# A nanobody against a bacterial helix-hairpin-helix protein

The target is a bacterial protein containing a helix-hairpin-helix domain. Its site is a largely helical surface where arginine, lysine and glutamate side chains surround a small hydrophobic patch.

Target sequence: MKWAWAWVLGCVLMGSGRSDAASSRTQYVGVVNLNEASAAELDLLPGVGEKAAQRILEHRKKRPFGRVEELVRVKGFGKKKFLKLRAHLALSGPTTLKQEKVPAPQPPGREGNVTNP

Starting nanobody (VHH): QVQLQESGGGLVQAGGSLRLSCAASGGTFSSNDMAWFRQAPGKAREFAAGIDPDGDSTDYEDSVKGRFTISRDNAKNTMYLQMNSLKPEDTAVYYCAAGIFIFDEDGNLISIADYWGKGTQVTVSS

The two are predicted to dock like this:
């Protein structure tokens, strides 16, 4: 008569709320020139690793990018990933992309634990 | 170098149906997004419907949702637009387009077609 509702509660209690991460996040400032950037410079793009950077290099050897939207023709780059990267893509000028550590928004402080001035 | 040729336009009574075809040649059809744009008399050319290379994602302008269906047959290098429940407001030249069609989170088209057909006239009479 009663169905197994209790198993639903078990999934909620997988307590991963450990707050040991220092509250900084990586932000990206500047742009990468898709036609000239090195593999290392391309690797700085969010969600772009060494394999994805190499696929960009291989693509531009066959045909340089005429528009930044052509990134979606590179294997592993879909329209959603392109939209996330769009602000950091350029076809001309120097590559200026940098990763910067900035303070992340903090939840309300931890009362009673912090005694340092 | 993709070349695009529309067919299937014509005169139809309101409430009727037409099926447009766009045949592609001279390039790689299956790697392009495909879309239909339309231009009503005295108006700018506007996006009507689009389909990704695999046919898995489609997008429609609000005024045609539920009435128009875009599809593609990559084996035949052909895209289709099934137009049902046609209205006089659907009167326009319909253009086939190929390239990359990206919509931002606000629904704005932020890229342009690489290739255009010459267009086919659709006229819907009252």
């Amino acid at each position: 008569m009663k169905w197994a509702w209790a198993w639903v509660l078990g999934c909620v209690l997988m307590g991963s709320g450990r707050s040991d991460a220092a509250s900084s996040r990586t932000q990206y400032v500047g742009v990468v020139n898709l036609n000239e950037a090195s593999a290392a410079e391309l690797d700085l793009l969010p969600g772009v690793g060494e394999k994805a950077a190499q696929r960009i290099l291989e693509h531009r050897k066959k045909r340089p990018f005429g528009r930044v939207e052509e990134l979606v023709r590179v294997k592993g780059f879909g329209k959603k990933k392109f939209l996330k990267l769009r602000a950091h893509l350029a076809l001309s000028g120097p590559t200026t992309l940098k990763q910067e550590k900035v303070p992340a928004p903090q939840p309300p402080g931890r009362e009673g634990n912090v005694t340092n001035p | 170098q993709v070349q695009l040729q529309e067919s299937g336009g014509g005169l139809v009574q309101a409430g009727g149906s037409l099926r447009l075809s766009c045949a592609a040649s001279g390039g790689t059809f299956s790697s392009n997004d495909m879309a239909w744009f339309r231009q009503a008399p005295g108006k700018a050319r506007e996006f009507a419907a689009g389909i990704d290379p695999d046919g898995d994602s489609t997008d429609y302008e609000d005024s045609v949702k539920g009435r128009f269906t875009i599809s593609r047959d990559n084996a035949k290098n052909t895209m289709y637009l099934q137009m049902n429940s046609l209205k006089p407001e659907d009167t326009a030249v319909y253009y086939c387009a190929a390239g990359i069609f990206i919509f931002d989170e606000d629904g704005n088209l932020i890229s342009i077609a690489d290739y255009w057909g010459k267009g086919t006239q659709v006229t819907v009479s009252s």

Every structure and outcome here is a computed view of the interface, and none comes from an experiment. Residues are numbered sequentially along each chain, without an antibody scheme.

At the start, the binder's CDR3 loop lays Ile100 and Ile102 across the target's Val72, Phe82 and Leu83, while CDR1 reaches target Arg73 and Lys79. Each design makes substitutions in the running best binder and is compared with it.

## CDR3 and the helical face

With p.Phe101Asp + p.Ser111Arg, the design ranks far worse than the start. The Phe101 backbone originally hydrogen-bonds to target Lys79, and Ser111 rests against target Glu69. The new charges look complementary to these partners, yet no reliable pose emerges, so matching nearby charges is evidently not enough.

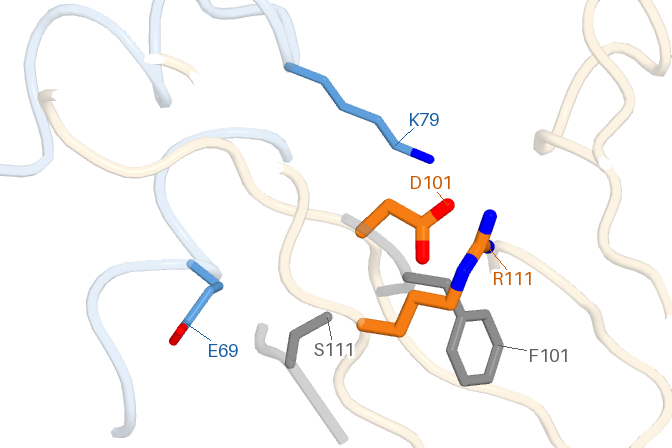
The p.Phe101Asp + p.Ser111Arg variant is overlaid on the earlier pose, with old side chains gray, new ones orange, and target Glu69 and Lys79 blue. The close-ups each come from a single predicted structure, whose polar contacts are dashed; a bond that most other predictions lack is treated as absent in the text.

Predicted affinity for p.Phe103Pro + p.Ile110Val is much lower. Phe103 only grazes target Leu83, while Ile110 lies against target Arg86. The variant cannot be placed with confidence, perhaps because proline constrains the loop or valine offers less packing surface.

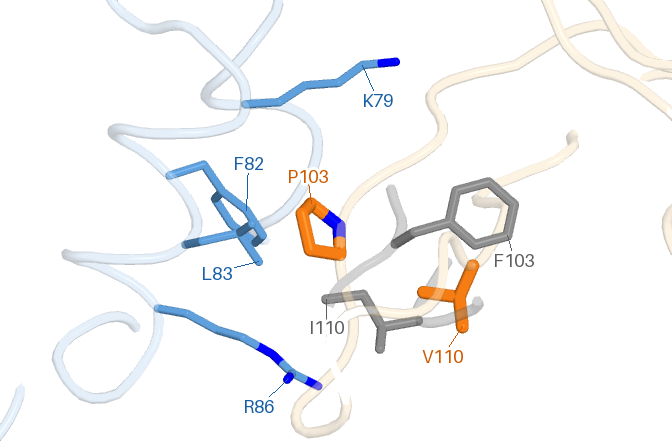
An overlay on the earlier pose shows p.Phe103Pro + p.Ile110Val with target Lys79, Phe82, Leu83 and Arg86.

The combination p.Gly99Asn + p.Ile110Leu + p.Ile112Val ranks far worse. Beforehand, Gly99 brushes target Arg73, Ile110 meets target Arg86, and the Ile112 backbone hydrogen-bonds to target Arg67. No dependable pose remains. The aliphatic exchanges are chemically mild, but a side chain in place of glycine may strain the loop.

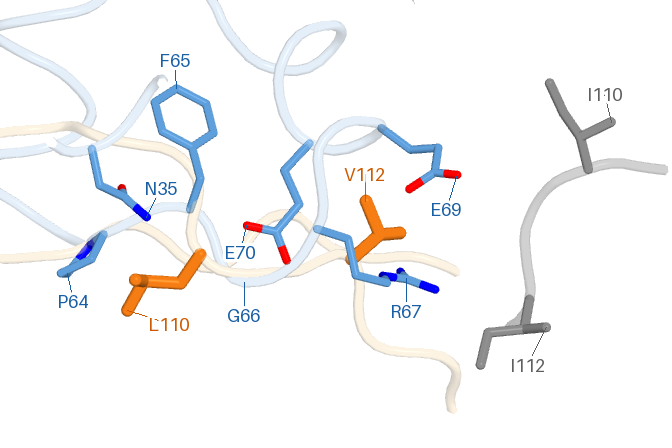
The substitutions p.Ile110Leu + p.Ile112Val are laid onto the earlier pose near target Arg67, Glu69 and Glu70.

For p.Phe103Tyr + p.Ser111Tyr, predicted affinity is far lower. Position 103 gains a hydroxyl at the edge of target Leu83, and the small serine beside target Glu69 becomes a bulky ring. Crowding is plausible, although the modelled complex is too uncertain to show it.

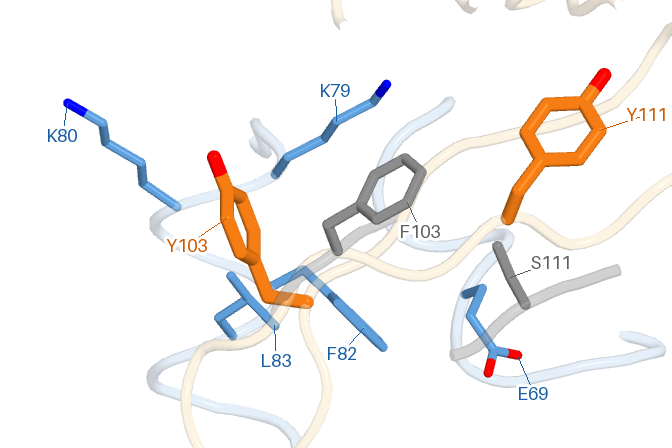
Target Glu69, Lys79, Phe82 and Leu83 accompany p.Phe103Tyr + p.Ser111Tyr, superimposed on the earlier pose.

A design carrying p.Ile100Asn + p.Ser111Thr ranks much worse. Ile100 normally nestles among target Glu69, Glu70, Val72 and Arg73, with binder Ser111 also touching Glu69. The variant finds no convincing pose. Polar asparagine may be a poor partner for valine and the hydrocarbon stems of the charged residues.

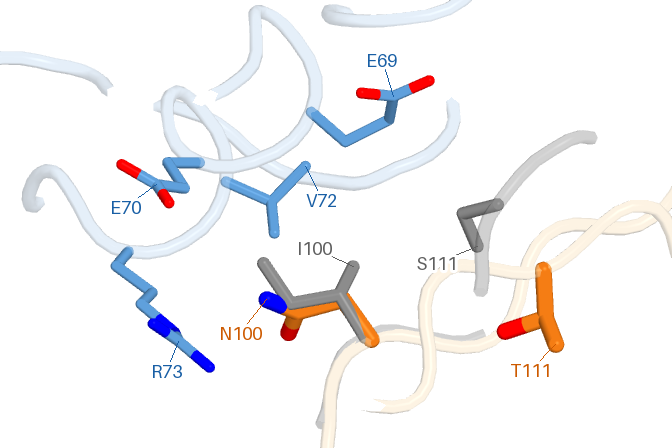
Set on the earlier pose, p.Ile100Asn + p.Ser111Thr appears with target Glu69, Glu70, Val72 and Arg73.

Introducing p.Ile102Leu + p.Ile110Leu + p.Ile112Asp sharply lowers predicted affinity. Ile102 had fitted against target Glu69, Lys79, Phe82 and Leu83, Ile110 against target Arg86, and the Ile112 backbone against target Arg67. The new contacts cannot be assigned. Leucine's different branching might spoil the fit, or the added charge might disturb the loop.

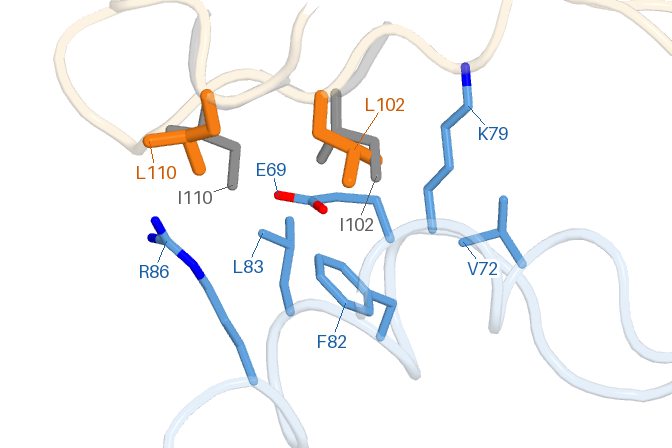
The earlier pose frames p.Ile102Leu + p.Ile110Leu with target Lys79, Phe82, Leu83 and Arg86.

## The three loops and the charged rim

The design with p.Asn32Asp + p.Asp59His + p.Ile112Ser ranks better and becomes the running best. In CDR1, the hydrogen bond from Asn32 to target Arg73 becomes a salt bridge from Asp32. Ser112 hydrogen-bonds to target Arg67, which isoleucine held through its backbone. Position 59, in CDR2, has no steady contact before or after. Acid and hydroxyl groups suit arginine, but this design cannot tell which substitution matters.

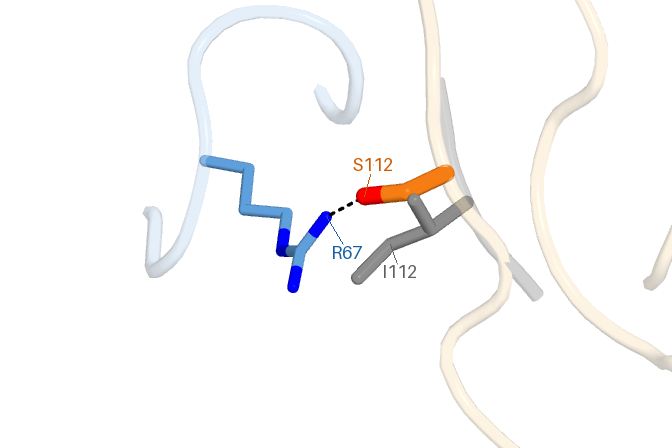
The substitution p.Ile112Ser is shown beside target Arg67.

On this new background, p.Asp52Ala + p.Ile102Tyr ranks far worse. Asp52 in CDR2 has no lasting target contact, whereas Ile102 occupies the patch at target Phe82 and Leu83. Tyrosine may be too large there, though without a credible pose an indirect effect of Ala52 remains possible.

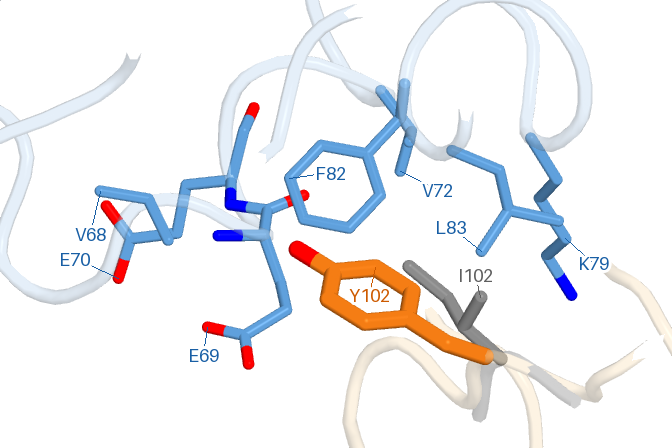
Superimposed on the earlier pose, p.Ile102Tyr is drawn with target Val72, Lys79, Phe82 and Leu83.

Predicted affinity with p.Asp33Leu + p.Phe101Leu + p.Ser112Gln is much lower. In the running best, target Lys79 forms a salt bridge with Asp33 and a hydrogen bond with the Phe101 backbone, while Ser112 engages target Arg67. Leucine cannot replace the ion pair, which may help explain why the variant has no well-defined placement.

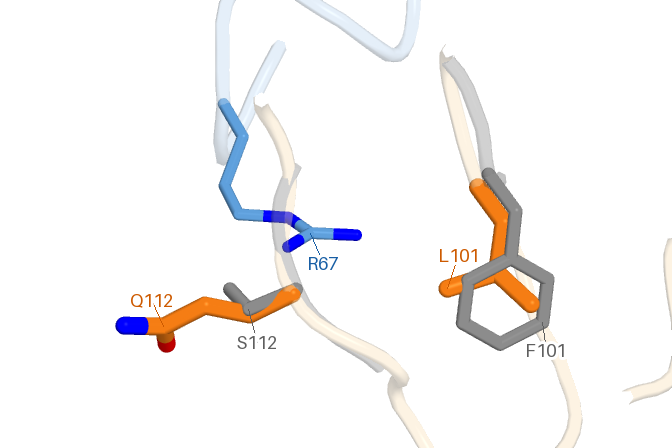
This view shows p.Phe101Leu + p.Ser112Gln and target Arg67.

Combining p.Gly99Asp + p.Ile100Glu + p.Asp114Gln gives a design that ranks far worse. All the original residues meet target Arg73: Gly99 lightly, Ile100 by packing and Asp114 through a salt bridge. No trustworthy pose results. Glutamine removes the bridging charge, and Glu100 could be repelled by target Glu69 and Glu70.

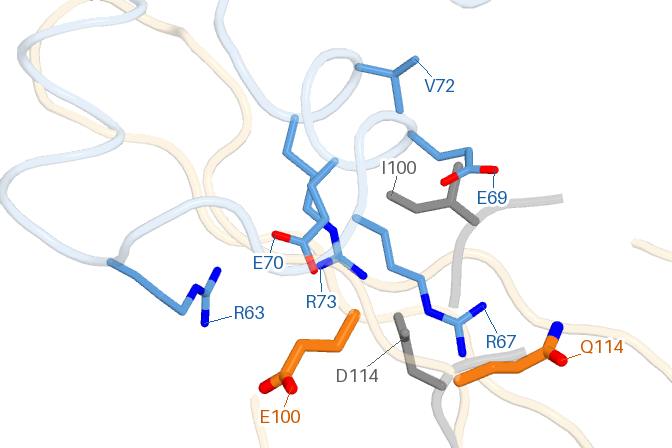
An overlay on the earlier pose places p.Ile100Glu + p.Asp114Gln among target Arg67, Glu69, Glu70, Val72 and Arg73.

The reversion p.Asp32Asn + p.Ser112Ile ranks about the same, so the running best keeps Asp32 and Ser112. The salt bridge to target Arg73 returns to a hydrogen bond, and Ile112 again holds target Arg67 through its backbone. Because this design differs from the start only by His59, that residue may account for the earlier gain, in a way the contacts do not explain.

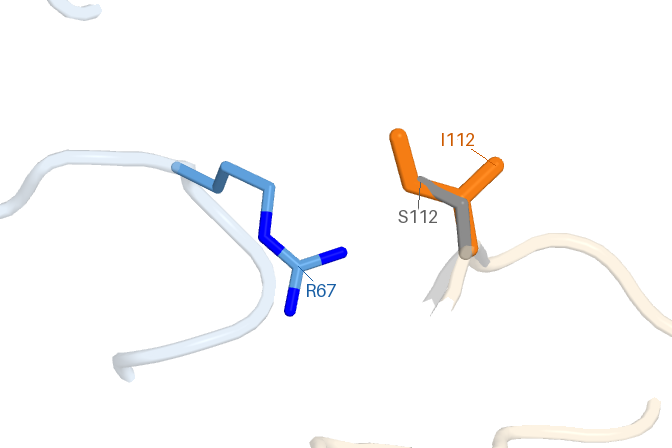
Target Arg67 is drawn next to p.Ser112Ile.

With p.Ser111Thr + p.Asp114Glu, predicted affinity is higher, and both substitutions pass into the running best. Thr111 stays against target Glu69. The longer Glu114 keeps the salt bridge to target Arg73 and also lies along target Arg67, despite approaching the like charge of target Glu70. Binder Ala113 gains a backbone hydrogen bond to Arg67, while binder Ser112 gives up a hydrogen bond to that arginine and Ile102 leaves target Glu69. Glutamate's extra reach may seat the loop better, but its effect is not separated from threonine's.

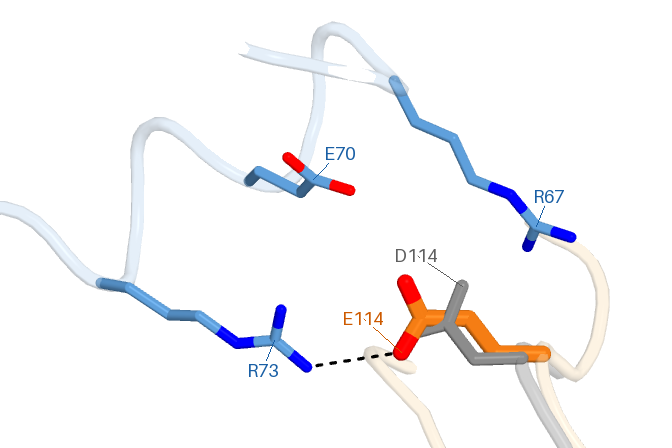
The substitution p.Asp114Glu appears with target Arg67, Glu70 and Arg73.

## The hydrophobic centre and its flanks

The design bearing p.Asp32Leu + p.Ile100Thr + p.Phe101Asp ranks much worse. It removes an acid paired with target Arg73, shrinks the side chain covering target Val72, and charges the residue whose backbone holds target Lys79. Any of these could contribute to its lack of a reliable pose.

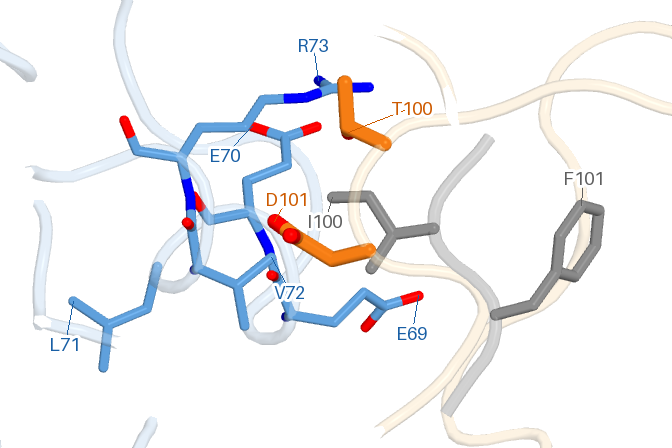
Laid onto the earlier pose, p.Ile100Thr + p.Phe101Asp is shown with target Glu69, Glu70, Val72 and Arg73.

For p.Ser31Asp + p.Phe101Gly, predicted affinity is far lower. Ser31 only skims target Arg73, and Phe101 bonds to target Lys79 through backbone atoms that glycine also has. Even so, the binder's placement becomes uncertain. The ring may help shape CDR3, though Phe101 is never substituted alone.

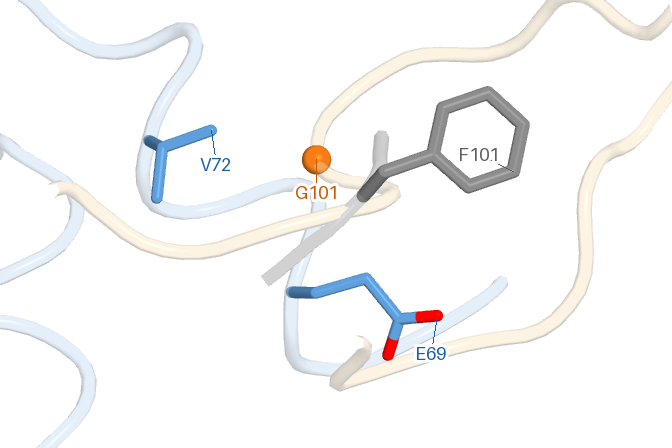
The earlier pose carries p.Phe101Gly, drawn with target Glu69 and Val72.

The pair p.Ile102Leu + p.Asp104Arg ranks far worse. Leu102 still meets target Lys79 and Phe82 but loses isoleucine's contact with target Leu83. Asp104 had grazed that same leucine, and Arg104 finds no steady partner. Poorer coverage of the hydrophobic patch is a plausible cause, as is added positive charge near a basic helix.

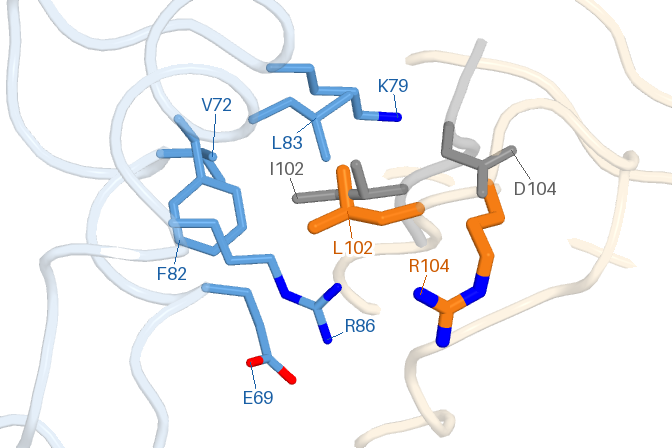
The substitutions p.Ile102Leu + p.Asp104Arg are shown with target Lys79, Phe82, Leu83 and Arg86.

Making p.Gly99Thr + p.Glu114Ser leaves predicted affinity much lower. Serine has neither the charge to pair with target Arg73 nor glutamate's reach along target Arg67. Threonine adds bulk where glycine just reached Arg73. Either could unsettle the loop, and no dependable complex is predicted.

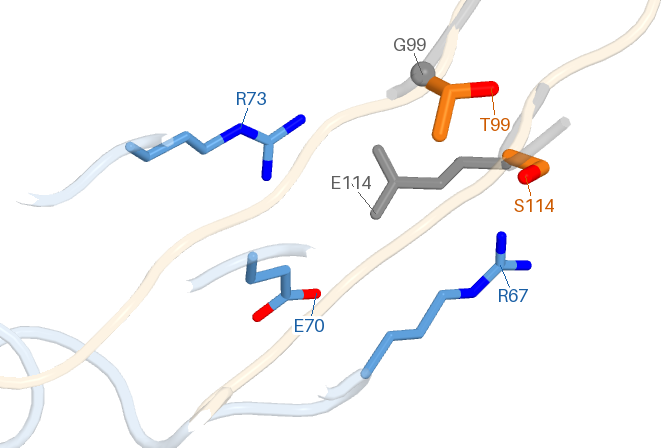
Target Arg67, Glu70 and Arg73 accompany p.Gly99Thr + p.Glu114Ser, overlaid on the earlier pose.

With p.Asp33Glu + p.Ile110Phe + p.Thr111Val, the design ranks far worse. Glu33 preserves the salt bridge to target Lys79, and Phe110 extends its position's contact from target Arg86 onto Phe82 and Leu83. Val111 only brushes target Arg67 and Glu69, where threonine sat against the glutamate. Binder Ile102, Asp104 and Ser112 gain packing with target Glu69, Leu83 and Arg67, respectively. However, Arg67 loses its hydrogen bonds to the binder backbone at Ser112 and Ala113, along with its packing against Glu114. The added packing apparently cannot make up for this loosened polar edge.

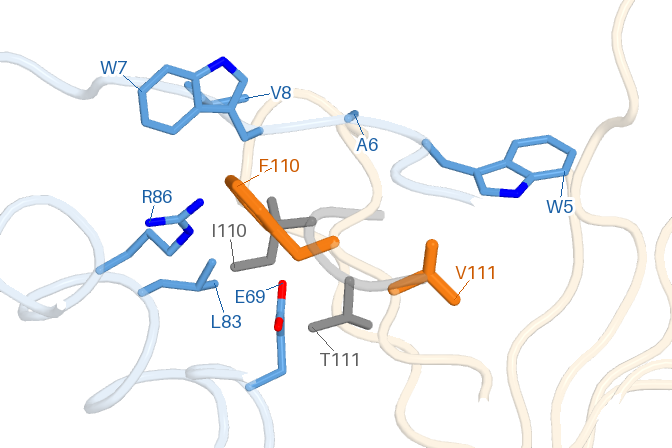
The previous binder is laid onto the new pose to show p.Ile110Phe + p.Thr111Val with target Trp5, Trp7, Glu69, Leu83 and Arg86.

## The interface as a whole

The best design overall carries p.Asn32Asp + p.Asp59His + p.Ser111Thr + p.Ile112Ser + p.Asp114Glu. It ranks far better than the start, and its interface is predicted with moderate confidence.

Its sequence is: QVQLQESGGGLVQAGGSLRLSCAASGGTFSSDDMAWFRQAPGKAREFAAGIDPDGDSTHYEDSVKGRFTISRDNAKNTMYLQMNSLKPEDTAVYYCAAGIFIFDEDGNLITSAEYWGKGTQVTVSS

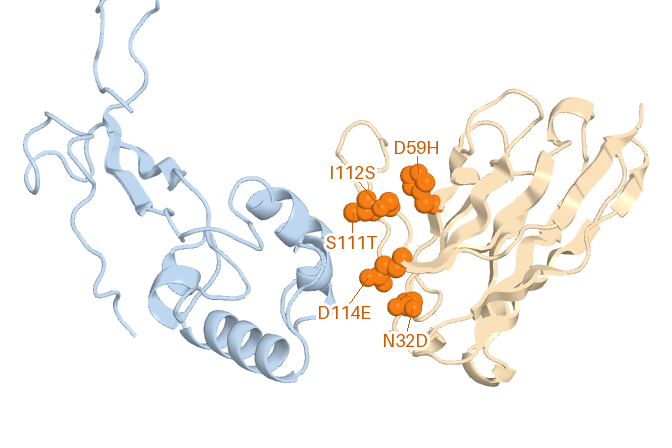
The whole complex is shown with the target pale blue, the binder pale orange, and side chains that differ from the start as orange spheres.

The predictions favor a binder with a compact aliphatic centre: Ile100 over target Val72, Ile102 on target Phe82 and Leu83, and Ile110 along target Arg86. Around it they favor acids facing basic residues, with Asp33 at target Lys79 and Glu114 at target Arg73. Thr111 rests on target Glu69, and the backbone of binder residues 112 and 113 holds target Arg67. Side-chain identity seems less critical at binder positions 32 and 112, where Asp with Ser and Asn with Ile rank alike. His59 is worth retaining despite having no steady contact.

The changes to avoid are inferred from combined substitutions, so none is individually proven. In the binder, the predictions disfavor polar residues at 100, a different shape at 102 or 110, bulky residues at 111, replacement of Gly99, Phe101 or Phe103, and loss of the acid at 33 or 114. They also favor keeping the backbone hydrogen bonds to target Arg67 over gaining hydrophobic contact at their expense.